# Antibody Fv variants against a Methanobacteriaceae protein adenylyltransferase

The surface covered by this antibody Fv consisted of a helical face rich in aromatic and aliphatic side chains, a neighbouring strand and the surrounding loops. It belonged to a protein adenylyltransferase from Methanobacteriaceae.

Target sequence: MQVLDLIKEHEQEIKDKYSVTKIGVFGSYARGEEKESSDVDVLVEFDEATYHNFIELIFFLEKLLDKKVDLVTTTGLSPYMKPTVEKEVLWCE

Starting Fv: VH: EVQLVQSGAEVKKPGSSVKVSCKASGGTLRNVLISWVRQAPGQGLEWMGVIGPALGLINYAQKFQGRVTITADESTSTAYMELSSLRSEDTAVYYCARDIRYSTAFDYWGQGTLVTVSS VL: NFMLTQPHSVSESPGKTVTISCTRSSGSIGDEPVQWYQQRPGSAPTTVIYENDKRLSGVPDRFSGSIDSSSNSASLTISGLKTEDEADYYCQSFDVSADSIVFGGGTKLTVL

The predicted pose of the binder on its target:
Amino acid sequence: MQVLDLIKEHEQEIKDKYSVTKIGVFGSYARGEEKESSDVDVLVEFDEATYHNFIELIFFLEKLLDKKVDLVTTTGLSPYMKPTVEKEVLWCE
Amino acid sequence: EVQLVQSGAEVKKPGSSVKVSCKASGGTLRNVLISWVRQAPGQGLEWMGVIGPALGLINYAQKFQGRVTITADESTSTAYMELSSLRSEDTAVYYCARDIRYSTAFDYWGQGTLVTVSS
Amino acid sequence: NFMLTQPHSVSESPGKTVTISCTRSSGSIGDEPVQWYQQRPGSAPTTVIYENDKRLSGVPDRFSGSIDSSSNSASLTISGLKTEDEADYYCQSFDVSADSIVFGGGTKLTVL
Repeated sequence: MQVLDLIKEHEQEIKDKYSVTKIGVFGSYARGEEKESSDVDVLVEFDEATYHNFIELIFFLEKLLDKKVDLVTTTGLSPYMKPTVEKEVLWCE
Repeated sequence: EVQLVQSGAEVKKPGSSVKVSCKASGGTLRNVLISWVRQAPGQGLEWMGVIGPALGLINYAQKFQGRVTITADESTSTAYMELSSLRSEDTAVYYCARDIRYSTAFDYWGQGTLVTVSS
Repeated sequence: NFMLTQPHSVSESPGKTVTISCTRSSGSIGDEPVQWYQQRPGSAPTTVIYENDKRLSGVPDRFSGSIDSSSNSASLTISGLKTEDEADYYCQSFDVSADSIVFGGGTKLTVL
């Protein structure tokens, strides 16, 4: 929840700088099951996914959240994970 | 510790294609970027492209656009690089390399795969 | 689009210090981080320096990296040279306009 609030505060900057259309949190942080060492699982949709935008977004999020970030795109979700992630994701909108 | 293990050497004829594999042992391809880099005999390193399989990221160096295809199979933790319309100039050692913490720097390199293109 | 230019070869005696340069042709060397790789004959490259000056785990502290904005270059410095340091060395950076990784041409270090 604190993690999602931080992302929400910077949502417009994230969208403008990195060509992001949607951003949300899934995994242990979305379920409230996180540990101190847990990575933050972030689901994102890019308008235009470039190598640079991907790298810079991860760097930005890790600095913002002071935690390791596992970034996943909506197009990159495996078929086996997709149903679970789509049910639990907490979007910033 | 993660290791990148590549497929064996190949001898190919001009005009054919080659597909090199890169298996990540001791880890997964989830949230990992894998680059392909080649080195012709006696020459330097040349970046070919990158894949982030769970991330939906694929990007190719302009020189190889249209001839290279990079794919991955997350279930086997294996990335692939396929180069088509082979020429003698494509004779090289092909490496896969893993990105450090989603940067543009590599921390692990595969052992390399020699591809020889000759008539 | 830019190139990274390295000297073709350098040589130095055991116990001495060598510096290998990596000059960026356009834009600023400080715009993107610079990495350094070592490649011994017949072997895959290994990572020595990342993010300009950080050593990868297990790399001896006699290896150091730096950047210099006035000469628009990065440098790899190896002190206390050992014969096992004889290798090819590559710098690498990122070209944002091409969305691509760029390698330097490589430098052959000979330890005499």

All structures and outcomes here came from a structure prediction model, and real binding may differ. Binder residues are marked heavy or light and numbered sequentially along each chain, not by an antibody scheme.

In the starting model, side chains from both antibody chains gathered around target Y51. CDR-L3 also covered target T50 and H52, CDR-H2 reached target F54, L71 and T73, and CDR-H1 met target D70. Each round was compared with its parent, the best design up to that point.

## The contacts around target Y51

In round 1, heavy L57Y was predicted to weaken binding. The CDR-H2 leucine had rested against target Y51 and F54, and the variant could not be placed reliably. A larger, more rigid tyrosine may have fitted poorly beside those rings.

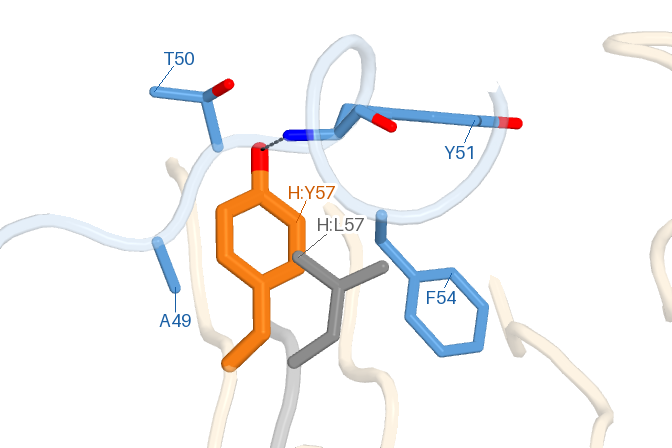
Heavy L57Y beside target T50, Y51 and F54, with the old side chain gray, the new one orange and target residues blue. Each close-up shows one of several predicted models, with close polar atoms joined by dashes; the text follows the consensus of the predictions, so the two can differ.

Light D99T brought a predicted loss in round 2. This CDR-L3 aspartate had lain against target T50 and Y51 and hydrogen-bonded to the backbone of Y51 and H52. No dependable pose emerged with threonine, which probably could not reproduce those bonds.

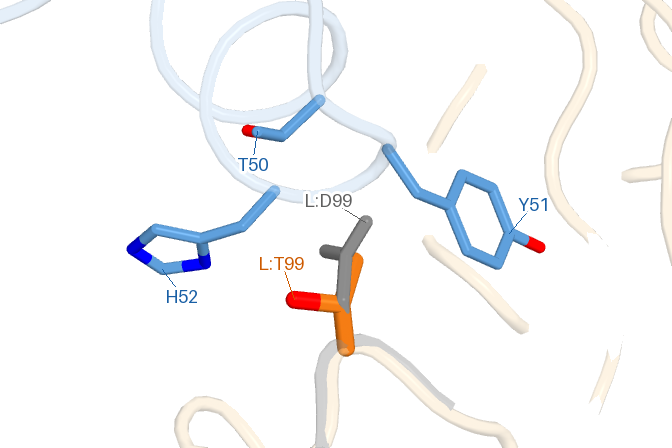
Light D99T, laid onto the parent's pose, with target T50, Y51 and H52.

Round 3, light D99N, was also predicted to diminish binding, again with an uncertain pose. Asparagine keeps aspartate's shape but lacks its charge, which suggested that the target backbone here preferred a carboxylate.

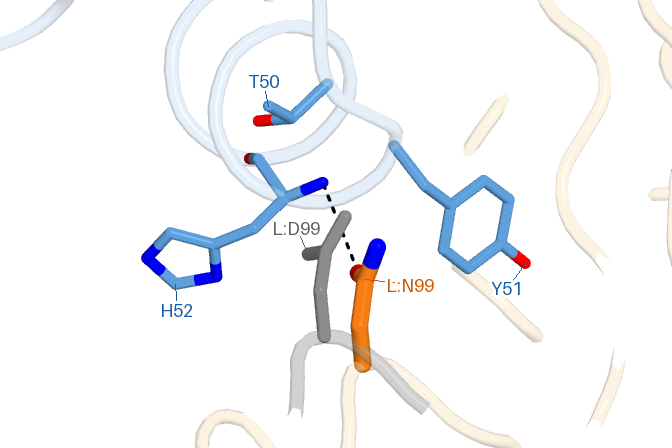
Light D99N with target T50, Y51 and H52.

## CDR-H3 and CDR-H2

Heavy R101D produced a large predicted gain in round 4 and was carried forward. Neither residue at this CDR-H3 position held a steady target contact. Elsewhere, heavy L55 gained a backbone-to-backbone hydrogen bond with target T73, and heavy Y102 reached target I55. The charge reversal may have acted through loop shape or longer-range electrostatics.

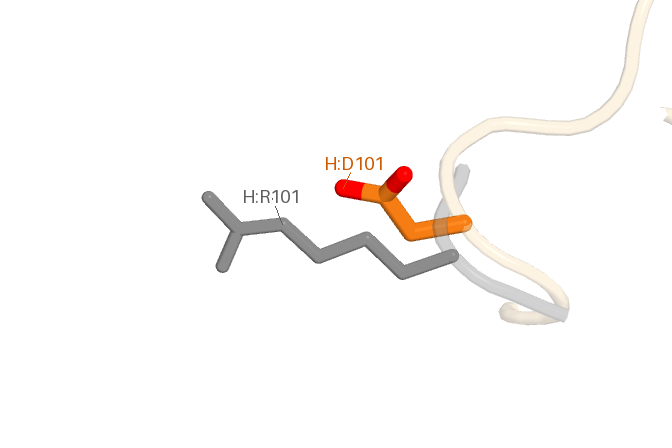
Heavy R101D, with no target residue close enough to draw.

In round 5, heavy N59D left predicted binding essentially unchanged and was not kept. The CDR-H2 asparagine had only grazed target T50 and Y51, whereas aspartate lay against Y51 and hydrogen-bonded to its backbone. Heavy N31 lost its packing against target D70, possibly offsetting the new contacts.

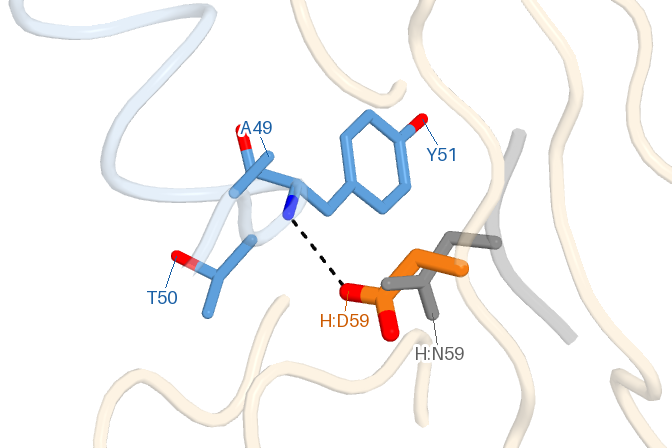
Heavy N59D with target A49, T50 and Y51.

The round 6 variant, heavy A105S, was predicted to bind more weakly. This CDR-H3 position made no lasting contact with the target in either form, so the contacts did not explain the loss.

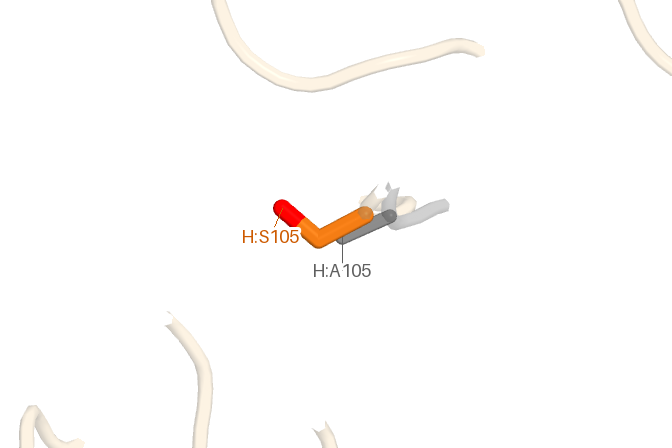
Heavy A105S, with no target residue within drawing range.

Round 7 combined heavy G56I + heavy Y102L, for a large predicted loss. The CDR-H2 glycine had skimmed target T73, T75 and G76, while the CDR-H3 tyrosine had covered target F54, I55 and I58. The variant had no reliable pose. Crowding at the glycine or removal of the ring could have been responsible.

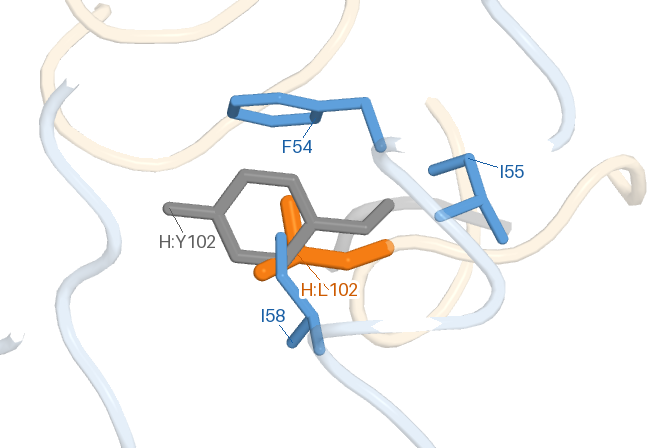
Heavy Y102L with target F54, I55 and I58.

## CDR-H1 and CDR-H3

Heavy N31R was predicted to strengthen binding in round 8, and the variant became the parent. The CDR-H1 asparagine had touched and hydrogen-bonded to target D70. Arginine kept the packing and formed salt bridges with target D39 and D70, so its long, positive side chain appeared to suit this acidic patch. The gain came although heavy D99 lost a hydrogen bond to target Y51 and heavy Y102 lost its packing against target F54 and I55.

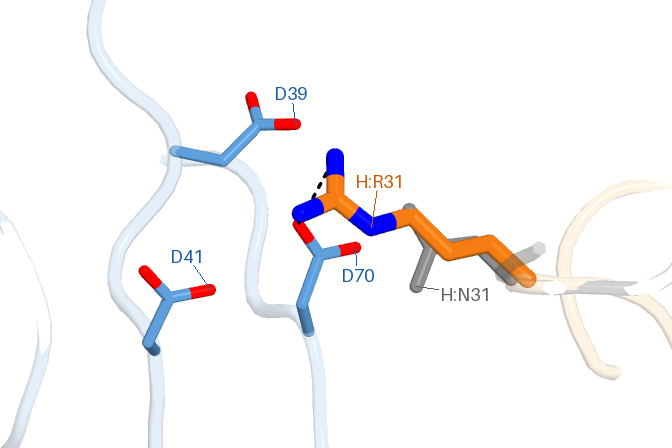
Heavy N31R with target D39, D41 and D70.

In round 9, heavy D101T was predicted to diminish binding sharply. Neither side chain engaged the target steadily. Heavy D99 regained its bond to target Y51, but the backbone pairing of heavy L55 with target T73 disappeared. Aspartate itself therefore seemed to matter, beyond the mere removal of arginine.

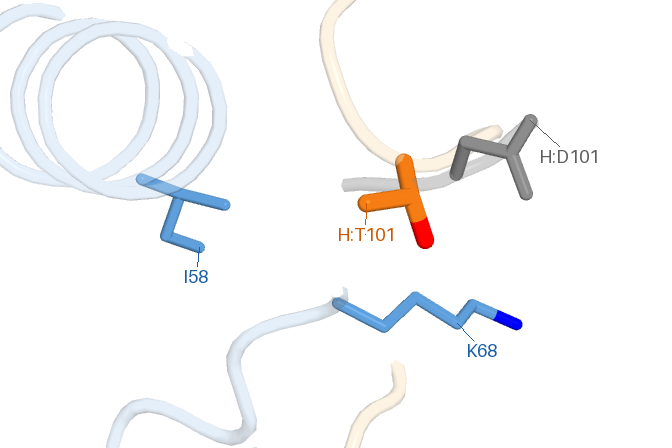
Heavy D101T with target I58 and K68.

Heavy S103I gave a predicted loss in round 10. The CDR-H3 serine had brushed target Y51 and I55, and isoleucine found no stable contact. The extra hydrophobic bulk apparently bought no packing.

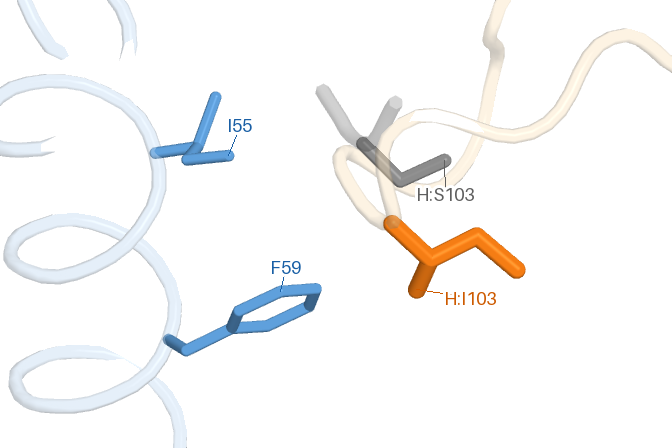
Heavy S103I with target I55 and F59.

## CDR-H2 and CDR-L3

The round 11 variant, heavy G56Y + light V96Y, was predicted to bind much more weakly. The glycine had sat lightly beside target T73 and G76, and the CDR-L3 valine against target H52. The model could not settle on a pose, perhaps because one or both sites lacked room for a ring.

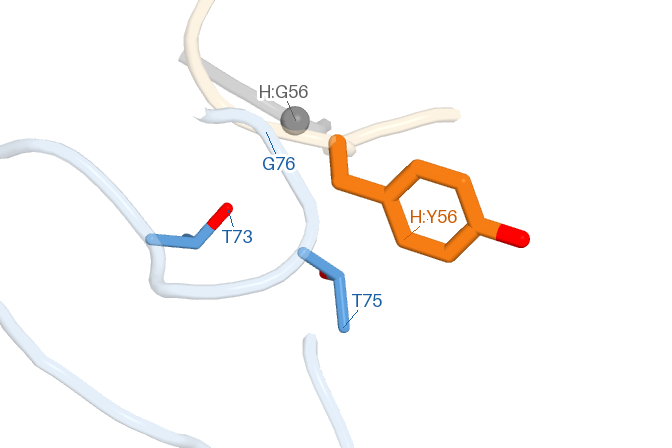
Heavy G56Y with target T73, T75 and G76.

Heavy G56A + heavy L57Y led to a large predicted loss in round 12. Alanine touched target G76, while tyrosine kept the leucine's contact with target F54 but not with Y51. Light F94 also came away from target H52. Renewed contacts of heavy D99 with target Y51 and heavy Y102 with target I55 did not compensate. Round 1 implicated the tyrosine, but the alanine's share remained unknown.

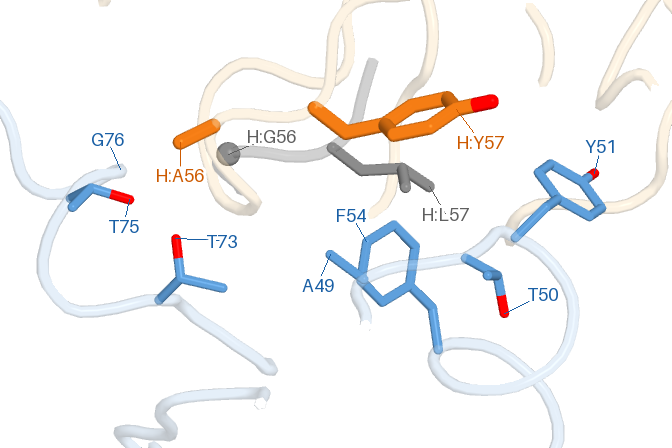
Heavy G56A + heavy L57Y with target Y51, F54, T73 and G76.

## The target strand and its flanks

In round 13, heavy R31T was predicted to weaken binding greatly. The salt bridges to target D39 and D70 vanished, and threonine scarcely reached D70, presumably being too short as well as uncharged. Heavy L55 lost its backbone pairing with target T73, although heavy D99 and Y102 recovered the same contacts as in round 12.

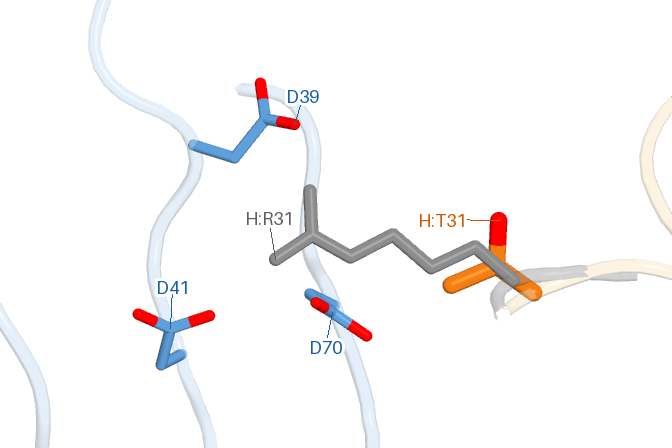
Heavy R31T with target D39, D41 and D70.

Round 14, heavy G56N + heavy D101E, was a predicted loss. Both previously loose positions gained contacts: asparagine lay against target T75 and G76 and hydrogen-bonded to T75, and glutamate formed a salt bridge with target K68. However, heavy L55 again lost its backbone pairing with target T73, which may have mattered more.

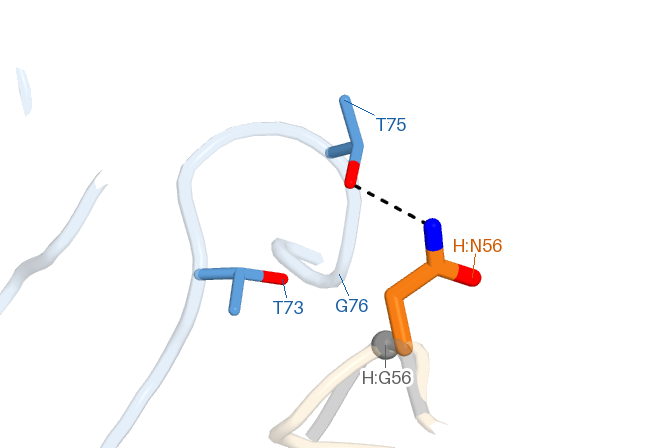
Heavy G56N with target T73, T75 and G76.

## The target's aromatic face

Heavy-chain residues stayed fixed in round 15, where light F94W was predicted to diminish binding severely. The CDR-L3 phenylalanine had nestled against target Y51 and H52. Tryptophan yielded no trustworthy pose, suggesting that its larger ring did not fit.

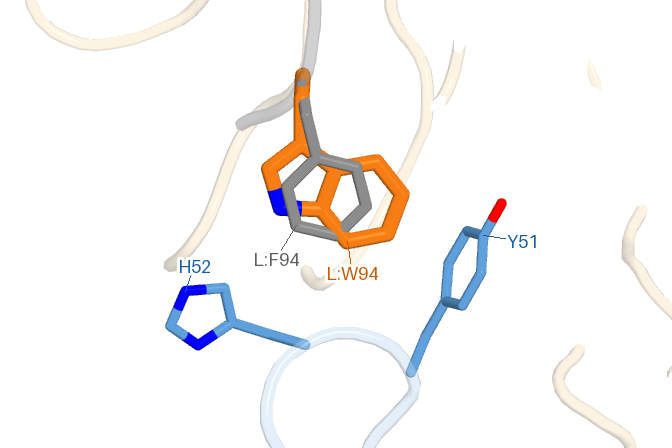
Light F94W with target Y51 and H52.

In round 16, heavy A54G + heavy L55Q was predicted to boost binding greatly, and both CDR-H2 substitutions were carried forward. Glycine, like alanine, grazed target V72, and it also approached target G76. Glutamine kept the leucine's packing against target F54 and backbone pairing with T73, but lost the contact with target L71 and a further bond to T73. Heavy Y102 gained packing against target I55 and F59. A more flexible, more polar loop may have let the Fv settle differently, though neither substitution was tested alone.

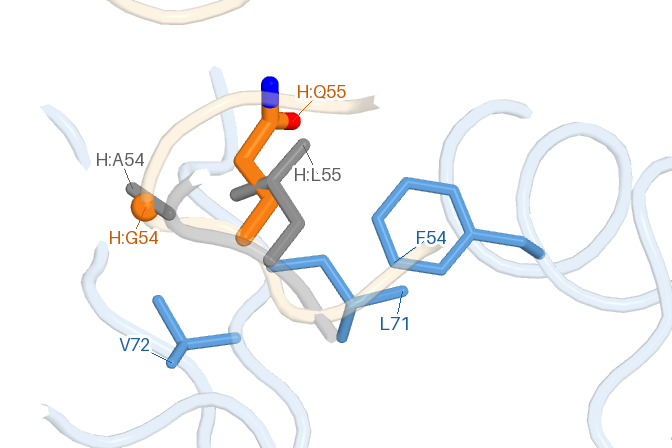
Heavy A54G + heavy L55Q with target F54, L71 and V72.

Heavy Q55E caused a large predicted loss in round 17. Glutamate gave up target F54 and the backbone pairing with T73, and merely skirted target T75 and G76. Heavy Y102 left target F59, while heavy L33, L57 and D99 picked up contacts with target F54, T50 and Y51, respectively. Since glutamate and glutamine are similar in size, a negative charge beside target F54 was the likely problem.

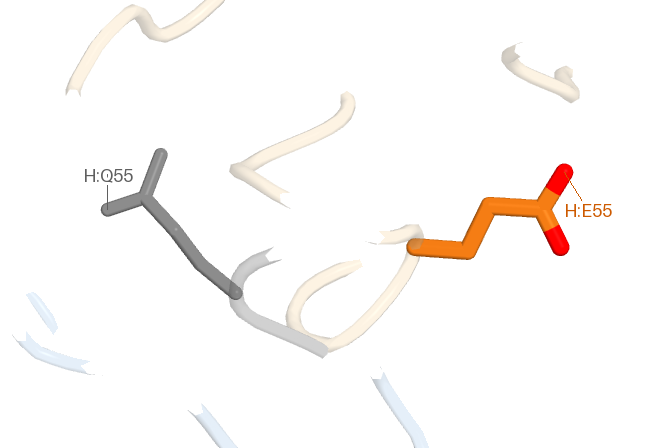
Heavy Q55E, with the parent laid onto the new pose and no target residue close enough to draw.

## The whole interface

The best design was the round 16 variant, carrying heavy N31R + A54G + L55Q + R101D and an unchanged light chain. It was predicted to bind much more tightly than the starting Fv, and its interface was modelled with confidence.

Final Fv: VH: EVQLVQSGAEVKKPGSSVKVSCKASGGTLRRVLISWVRQAPGQGLEWMGVIGPGQGLINYAQKFQGRVTITADESTSTAYMELSSLRSEDTAVYYCARDIDYSTAFDYWGQGTLVTVSS VL: NFMLTQPHSVSESPGKTVTISCTRSSGSIGDEPVQWYQQRPGSAPTTVIYENDKRLSGVPDRFSGSIDSSSNSASLTISGLKTEDEADYYCQSFDVSADSIVFGGGTKLTVL

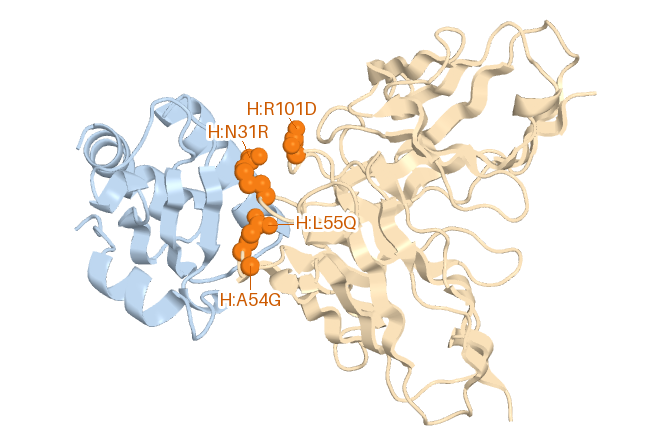
The final complex, with the target pale blue, the binder pale orange and side chains that differ from the start as orange spheres.

The predictions favored a close, largely hydrophobic enclosure for target Y51, built from heavy L33, W47, V50, L57 and T104 with light F94 and I101. Light F94 and V96 covered target H52, and light position 99 did best with aspartate facing the target backbone. The ring of heavy Y102 lay across target I55, I58 and F59.

At heavy position 31, they favored a long, positive side chain. In the final model, this arginine formed salt bridges with target E62 and D70 and bonded to the backbone of V69, despite the nearby positive K68. Heavy position 101 did best with aspartate, even without a steady contact. The preferred CDR-H2 had neutral heavy Q55 between glycines, resting on target F54 with its backbone paired to T73.

The predictions argued against larger rings at heavy 57 and light 94, neutral replacements for light D99 or heavy D101, threonine at heavy 31, a negative charge at heavy 55, isoleucine at heavy 103 and serine at heavy 105. Every replacement of heavy G56 also accompanied a predicted loss, though always alongside another substitution, leaving glycine as the cautious choice there.